Target, a nucleotide modification associated domain-containing protein from Pseudomonadota: MTLHSYVIEHDMGFAPNPFHRRCSLAACKPLVRASATLGDYVMGTGTAHNDMRQHLIYWMHIDEIVDFDAYWNDPHFRRKRPVMHGSMAQRHGDNIYHSLPGGGFFQADSFHSQDDGQPDPANRDRDTGRTQRVLLARNFAYYGKHARSIPDEFRGFIKKGPGHRNKFAAANLAYFMEWLLADPARGYIAEPTDWR

Starting design, a 78-residue minibinder: MTRQEMIDEAVERFREDPAAYVEAAVARMKDDGEDDDETYVGMFREDLRGGDVAIFREFLDDMDDDQLRAFLAEMRSQ

Folding the sequences together gives this model.
Amino acid sequence: MTLHSYVIEHDMGFAPNPFHRRCSLAACKPLVRASATLGDYVMGTGTAHNDMRQHLIYWMHIDEIVDFDAYWNDPHFRRKRPVMHGSMAQRHGDNIYHSLPGGGFFQADSFHSQDDGQPDPANRDRDTGRTQRVLLARNFAYYGKHARSIPDEFRGFIKKGPGHRNKFAAANLAYFMEWLLADPARGYIAEPTDWR
Amino acid sequence: MTRQEMIDEAVERFREDPAAYVEAAVARMKDDGEDDDETYVGMFREDLRGGDVAIFREFLDDMDDDQLRAFLAEMRSQ
Repeated sequence: MTLHSYVIEHDMGFAPNPFHRRCSLAACKPLVRASATLGDYVMGTGTAHNDMRQHLIYWMHIDEIVDFDAYWNDPHFRRKRPVMHGSMAQRHGDNIYHSLPGGGFFQADSFHSQDDGQPDPANRDRDTGRTQRVLLARNFAYYGKHARSIPDEFRGFIKKGPGHRNKFAAANLAYFMEWLLADPARGYIAEPTDWR
Repeated sequence: MTRQEMIDEAVERFREDPAAYVEAAVARMKDDGEDDDETYVGMFREDLRGGDVAIFREFLDDMDDDQLRAFLAEMRSQ
């Protein structure tokens, strides 16, 4: 079991997407998505401009990994597709990619497309170029605006710079995981921090 | 300079000479006192050595404005 820790620079409920009883990471973080395996944990912490650098936004316990085509074509994840004229949750659906017969990827009108709904090549290349993996969890806690303050003794689990961190001393990790899992709240707890 | 202007300049400099910036980017990715995590650092380094603009852009997108300003200043000094 490995823990992947990173800073969520823009928490809109897109990556991670905590809606519809599944936490998904289907965009952004290509190196986390490429390296994580079943049974791993992923956690995200907040940003300085929200005064949340020492706050836990979410964690997820990965129980399923699929590629974009499987995610797109599975009826269980149809509600994860964005509806851009809907609610904030619907506008930030993350199920937006499938392969094309000639190569490359379709990109749906989404938070990652251009304002006029046309594909955004920079975001598409970032999301699809390194990996096609979508990380999924039934067991998660997305705190959002109710982010949990992380005790000072665990500050080493907070990524300070860009990227992510996934190597921790085993004894330290065990104590942190006890703290993390001691709170019984699960699922979508509060709105994303960047919703206005 | 706007954030997008900084990203655009950084990407253009990286595109022109990726090798010049690989180790600077790796150094910024690693936190002070972080244990060696050769798997993900190695993946990042090799992607950048290969000129992977998408991975480099993800790295920039992970930075706040102050971090980005500092990194662009370092790129300009190379």

The target site is rich in positive charge, with Lys29, Arg126, Arg130 and a basic loop running through Lys159 to Lys167. Its Pro30, Leu31 and Pro162 offer nonpolar surface. All structures and binding effects here are computed, not measured.

## Variant 1: positions 28, 37, 61 and 64

What happens when binder Arg28 goes to Leu, Asp37 to Glu, Asp61 to Glu and Asp64 to Ala? Asp37 rests on target Lys167 and Asp61 pairs with target Arg126, while the others make only glancing contact.

Result: Predicted affinity is much lower. Leu28 reaches target Pro162 and the Ala64 backbone bonds to target Glu9, but position 37 loses its contact and position 61 its salt bridge. No single mutation can be blamed.

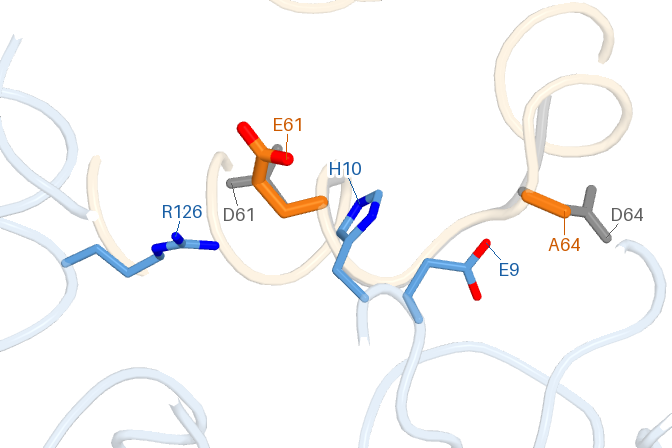
Asp61 to Glu and Asp64 to Ala, with old side chains gray, new ones orange, and target Glu9, His10 and Arg126 blue. These views use one predicted model apiece and draw its polar contacts as dashes; only those that persist from model to model count as bonds in the text.

## Variant 2: position 35

Binder Asp35 lies against target Lys167. What does Asp35 to Glu do?

Result: Predicted affinity is about the same, so the starting design remains the incumbent. The longer acid finds no stable contact, suggesting the old one contributes little.

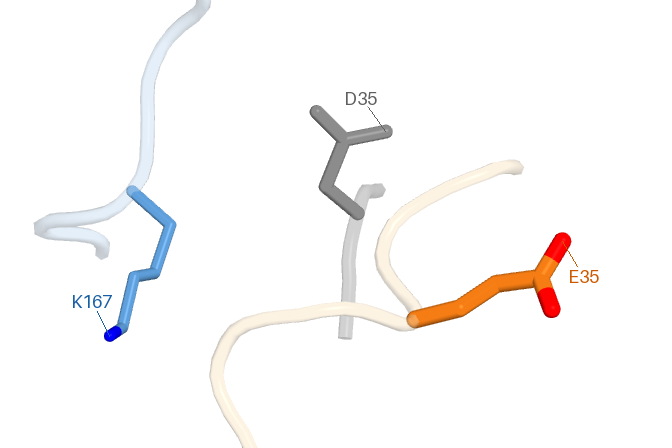
Asp35 to Glu, with target Lys167.

## Variant 3: positions 31, 37, 59 and 64

How do Asp31 to Pro, Asp37 to Glu, Phe59 to Ile and Asp64 to Asn fare together? Binder Asp31 pairs with target Lys159 and hydrogen-bonds to the backbone of Lys160 and Gly161. The others meet target Lys167, Pro162 and, faintly, Glu9, respectively.

Result: The set is expected to reduce affinity sharply, and no reliable bound structure emerges. Proline cannot supply Asp31's side-chain bonds, a plausible but unisolated cause.

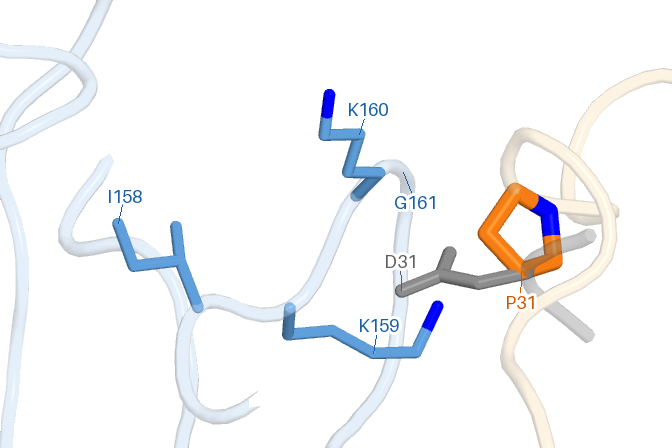
Asp31 to Pro, with target Ile158, Lys159, Lys160 and Gly161.

## Variant 4: position 36

Binder Asp36, in a loop, has no consistent partner. What follows from Asp36 to Tyr?

Result: Predicted affinity is higher, making this the incumbent. Tyr36 hydrogen-bonds to target Lys159 and lies against it and Arg165, whose long side chains probably suit a ring. Binder Asp35 also gains a salt bridge to target Lys167.

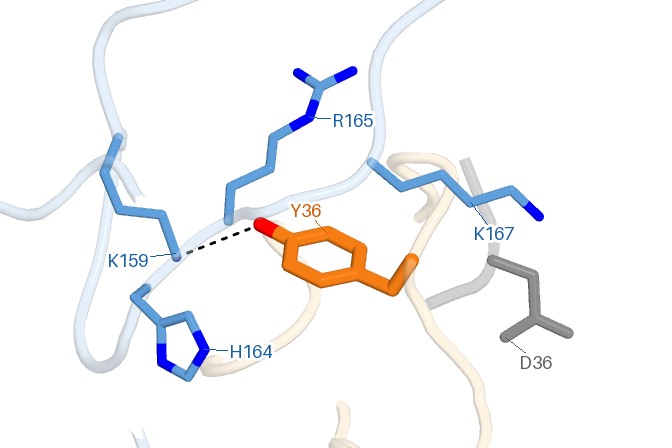
Asp36 to Tyr, with target Lys159, His164, Arg165 and Lys167.

## Variant 5: position 36

What about Tyr36 to Leu, which removes the ring and hydroxyl lying at target Lys159 and Arg165?

Result: Predicted affinity hardly moves, and Tyr36 stays. Leucine retains only the Arg165 contact, so packing may matter more than the hydrogen bond, though a new salt bridge from binder Glu34 to target Lys159 could compensate.

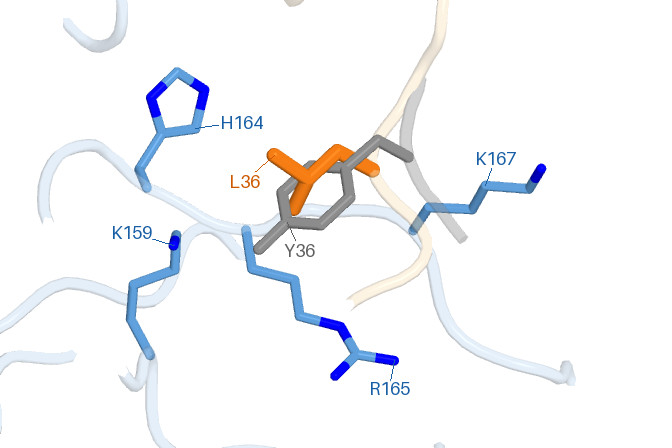
Tyr36 to Leu, with target Lys159, His164, Arg165 and Lys167.

## Variant 6: position 40

In binder helix 3, Tyr40 touches target Leu31 and hydrogen-bonds to His164. What does Tyr40 to Thr change?

Result: Expected affinity is similar, and the incumbent stands. Thr40 bonds to target Asn166 instead, perhaps offsetting the missing ring.

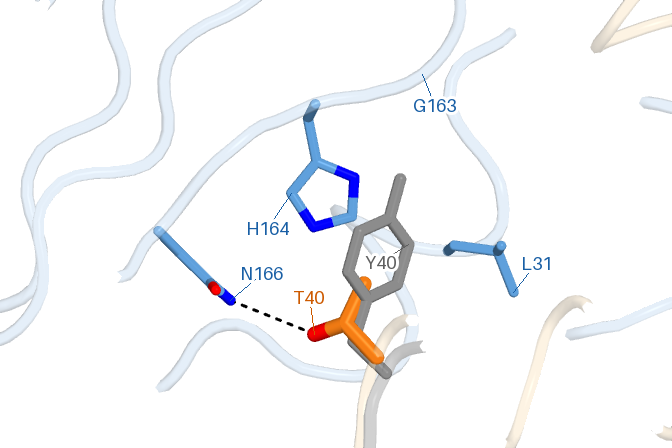
Tyr40 to Thr, with target Leu31, Gly163, His164 and Asn166.

## Variant 7: position 55

Ile55, in binder helix 4, covers target Pro30 and Leu31. How does Ile55 to Ala fare?

Result: Predicted affinity is lower. Alanine makes no lasting contact, probably being too short to cover this nonpolar patch.

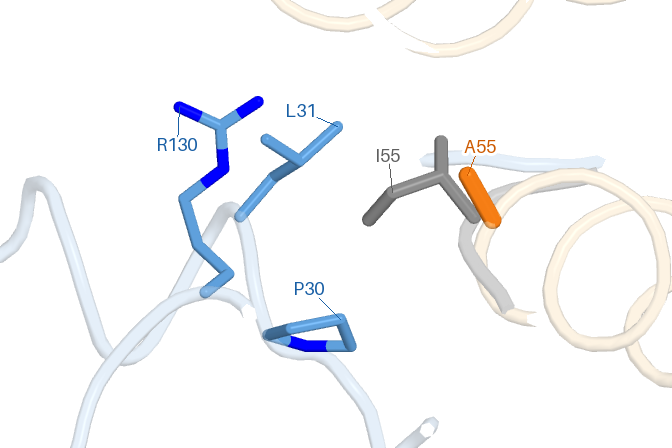
Ile55 to Ala, with target Pro30, Leu31 and Arg130.

## Variant 8: position 59

Binder Phe59 rests on target Pro162. What is the effect of Phe59 to Ala?

Result: The mutation is expected to reduce affinity. Alanine only grazes Pro162. Aromatic rings sit well against proline, and losing that pairing is the likely cost.

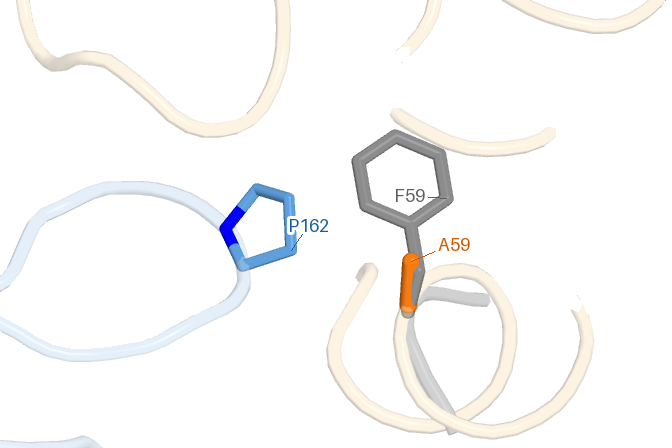
Phe59 to Ala, with target Pro162.

## Variant 9: position 35

With Tyr36 in place, binder Asp35 forms a salt bridge with target Lys167. What does Asp35 to Glu do now?

Result: Predicted affinity is higher, and Glu35 joins the incumbent. The salt bridge gives way to a hydrogen bond from its backbone to target Arg165. The same mutation is neutral beside Asp36, so its value appears to depend on its neighbor.

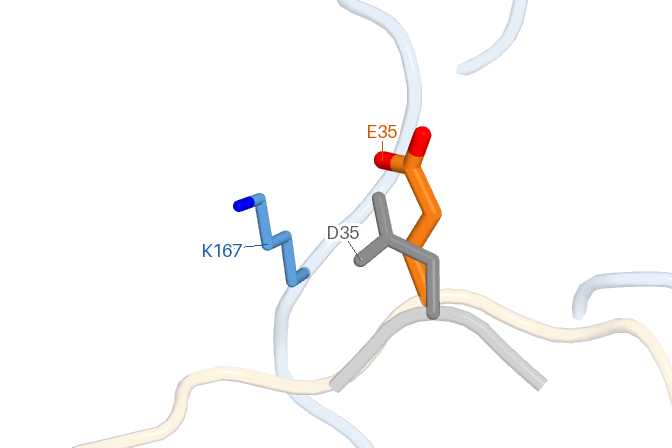
Asp35 to Glu, with target Lys167.

## Variant 10: positions 29, 47, 61 and 62

What comes of Met29 to Leu, Asp47 to Ser, Asp61 to Glu and Asp62 to Glu? Binder Met29's backbone bonds to target Lys159, and the three acids pair with target Arg130, Arg126 and Lys29, respectively. Asp62 also contacts target Pro162 and Gly163.

Result: Together they are expected to enhance affinity, and all four carry forward. Leu29 and Glu61 preserve the old contacts, and Ser47 hydrogen-bonds to Arg130. Glu62 now bridges both target Lys29 and Arg126. Its extra reach may help, but the credit belongs to the set.

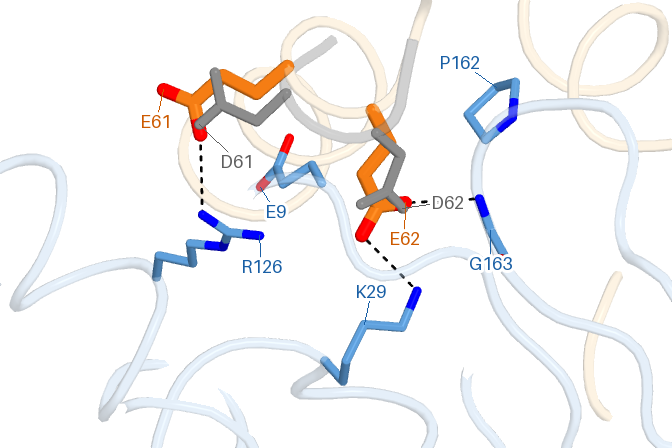
Asp62 to Glu and Asp61 to Glu, with target Glu9, Lys29, Arg126, Pro162 and Gly163.

## Variant 11: position 35

Binder Glu35 now only brushes target Arg165 and Lys167. What does Glu35 to Met bring?

Result: Predicted affinity holds level, so Glu35 stays. Methionine lies against target Lys167, Phe168 and Ala169, but binder Asp31 loses bonds to target Lys159 and Lys160, possibly cancelling any gain.

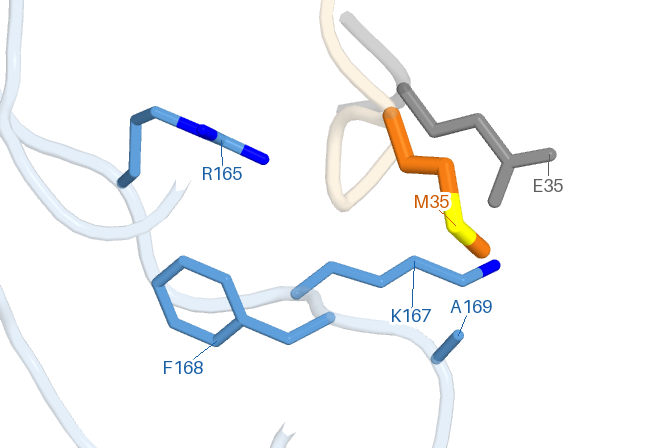
Glu35 to Met, with target Arg165, Lys167, Phe168 and Ala169.

## Variant 12: position 35

How does Glu35 to Trp fare at the same lightly engaged position?

Result: No clear change in affinity is predicted, and the incumbent remains. Tryptophan meets target Gly156, Arg165 and Phe168 and adds backbone bonds to Asn166 and Lys167. Binder Asp31 again loses contacts, suggesting a trade within the loop.

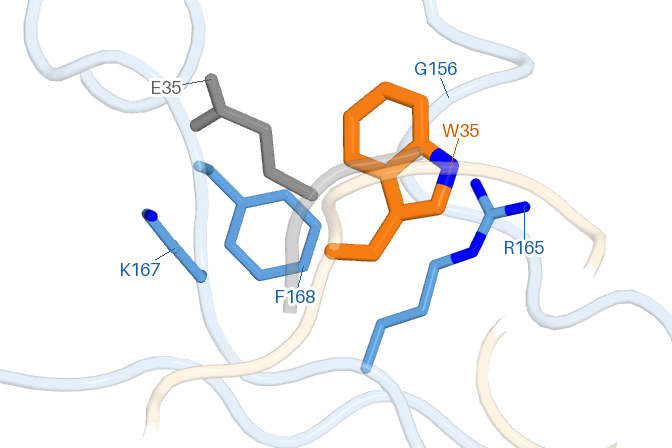
Glu35 to Trp, with target Gly156, Arg165, Lys167 and Phe168.

## Variant 13: position 47

Binder Ser47 hydrogen-bonds to target Arg130. What happens with Ser47 to Trp?

Result: Predicted affinity is essentially unchanged, and serine is kept. The ring spreads over target Pro30, Leu31, Ala34 and Arg130, while binder Ile55 loses touch with Leu31. New packing may simply displace old.

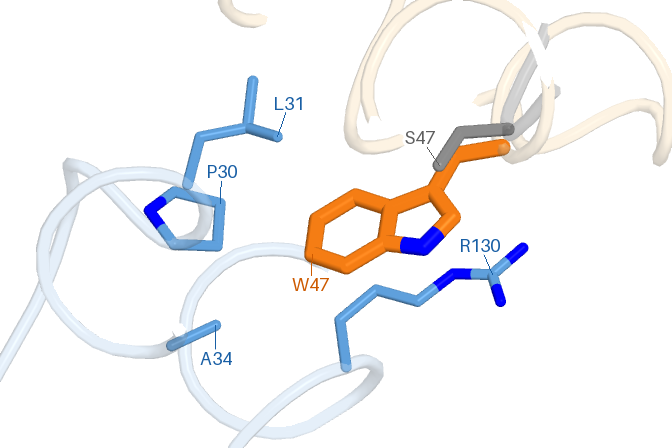
Ser47 to Trp, with target Pro30, Leu31, Ala34 and Arg130.

## Variant 14: position 47

And Ser47 to Glu, which offers target Arg130 an acid in place of a hydroxyl?

Result: Predicted affinity is lower, although Glu47 forms a salt bridge with Arg130. The contacts do not explain the drop.

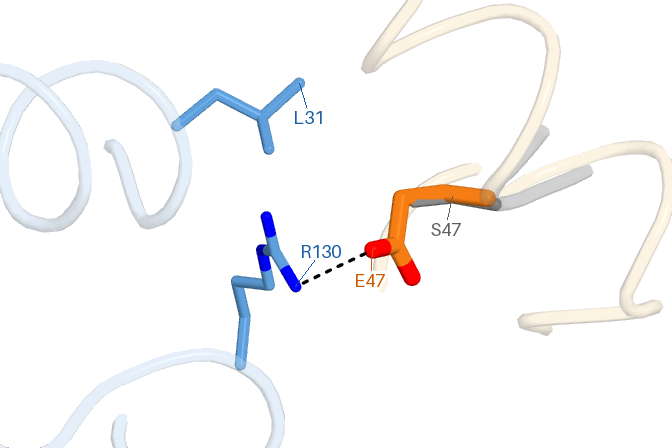
Ser47 to Glu, with target Leu31 and Arg130.

## Variant 15: position 63

Binder Met63, just after helix 4, leans on target Pro162. What does Met63 to Tyr do?

Result: It is expected to reduce affinity. Tyrosine still meets Pro162, but binder Gln67 loses its bond to the backbone of target Lys160. The stiffer, bulkier side chain may disturb the local fit.

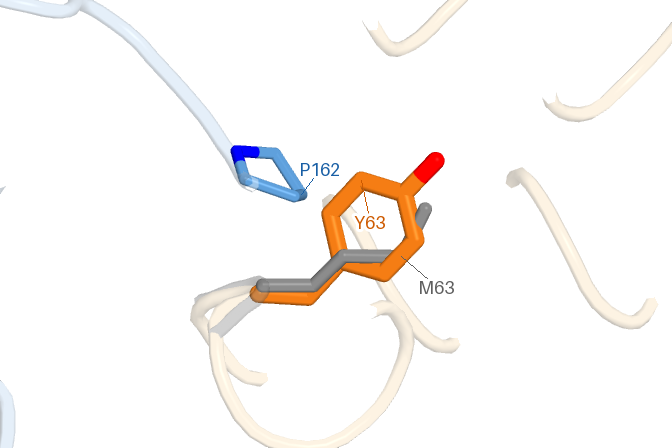
Met63 to Tyr, with target Pro162.

## Variant 16: positions 28, 36, 40 and 61

What follows from Arg28 to Glu, Tyr36 to Phe, Tyr40 to Glu and Glu61 to Met? Binder Arg28 grazes target Pro162, the tyrosines hydrogen-bond to target Lys159 and His164, respectively, and Glu61 pairs with target Arg126.

Result: Predicted affinity is far lower. Glu28 meets Pro162, and Glu40 bonds to target Ser35, His164 and Asn166. However, Phe36 loses Lys159, Met61 cannot form a salt bridge, and binder positions 40 and 44 both leave target Leu31. These losses may add up.

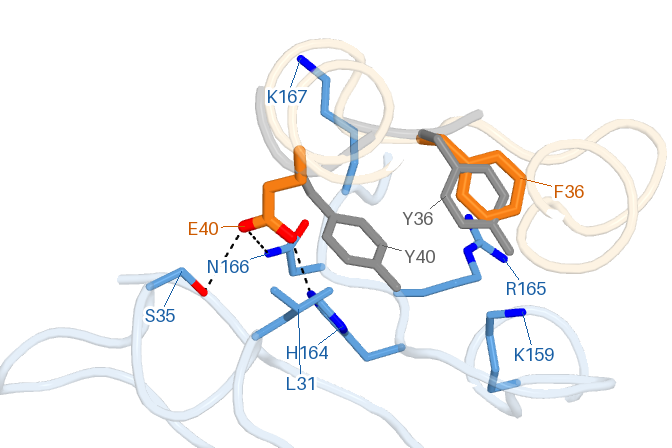
Tyr40 to Glu and Tyr36 to Phe, with target Leu31, Ser35, Lys159, His164, Arg165 and Asn166.

## Variant 17: position 34

Binder Glu34 forms salt bridges with target Lys160 and Arg165. What is the effect of Glu34 to Gly?

Result: Expected affinity is about the same, and Glu34 stays. Glycine scarcely reaches Arg165, and binder Asp32 takes over from Asp31 at target Lys159. This acidic loop seems able to redistribute its contacts.

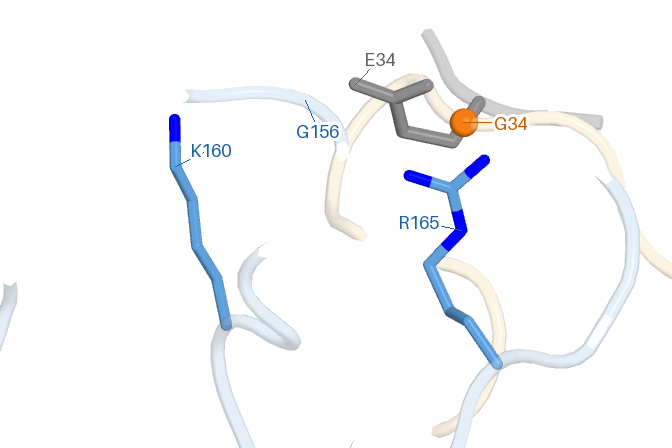
Glu34 to Gly, with target Gly156, Lys160 and Arg165.

## Variant 18: positions 28, 36, 58 and 59

How do Arg28 to Lys, Tyr36 to Met, Glu58 to Tyr and Phe59 to Tyr fare? Binder Phe59 and, faintly, Arg28 touch target Pro162, and Tyr36 meets target Lys159 and Arg165. Glu58 contacts target Lys29 and Pro30 and pairs with Arg126.

Result: A large reduction in affinity is predicted. Both new tyrosines stay against the target, but Lys28 disengages, Met36 only skims the surface, and position 58 loses its salt bridge. The last two changes are plausible causes, though neither is isolated.

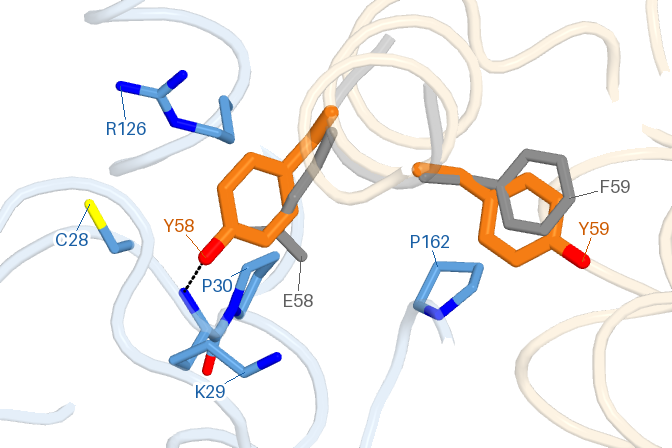
Glu58 to Tyr and Phe59 to Tyr, with target Cys28, Lys29, Pro30, Arg126 and Pro162.

## What does this target want from a binder?

The best design is variant 10, with predicted affinity far higher than the start. It carries Met29 to Leu, Asp35 to Glu, Asp36 to Tyr, Asp47 to Ser, Asp61 to Glu and Asp62 to Glu.

Final sequence: MTRQEMIDEAVERFREDPAAYVEAAVARLKDDGEEYDETYVGMFRESLRGGDVAIFREFLEEMDDDQLRAFLAEMRSQ

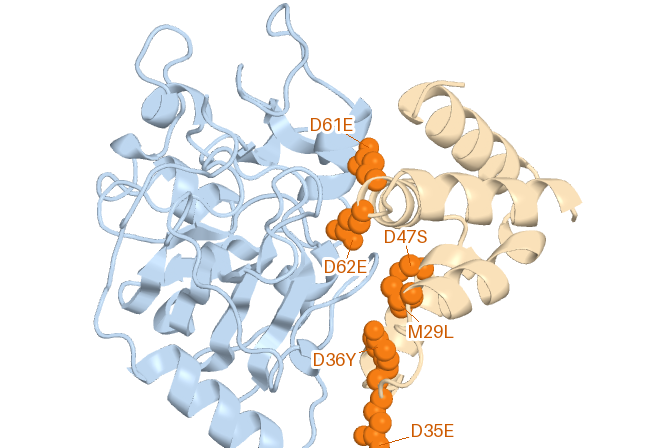
The final complex, with the target pale blue, the binder pale orange and side chains that differ from the start as orange spheres.

The predictions favor nonpolar packing surrounded by acids. Binder Ile55 covers target Pro30 and Leu31, helped at Leu31 by Tyr40 and Phe44, while binder Phe59 and Met63 cover target Pro162. Glutamates at 58, 61 and 62 gather around target Arg126 and Lys29, and binder Asp31 engages target Lys159 through Gly161, though these acids are only varied in groups.

At binder position 36, the predictions favor a side chain that lies against target Arg165, such as Tyr or Leu. Beside Tyr36, they prefer Glu to Asp at 35, and at 47 they prefer Ser or Trp to Glu.

They argue against shrinking 55 or 59 to Ala, placing Tyr at 63, and combining mutations that strip several established contacts. Extra bulk at 35 or 47 adds contacts there without raising predicted affinity.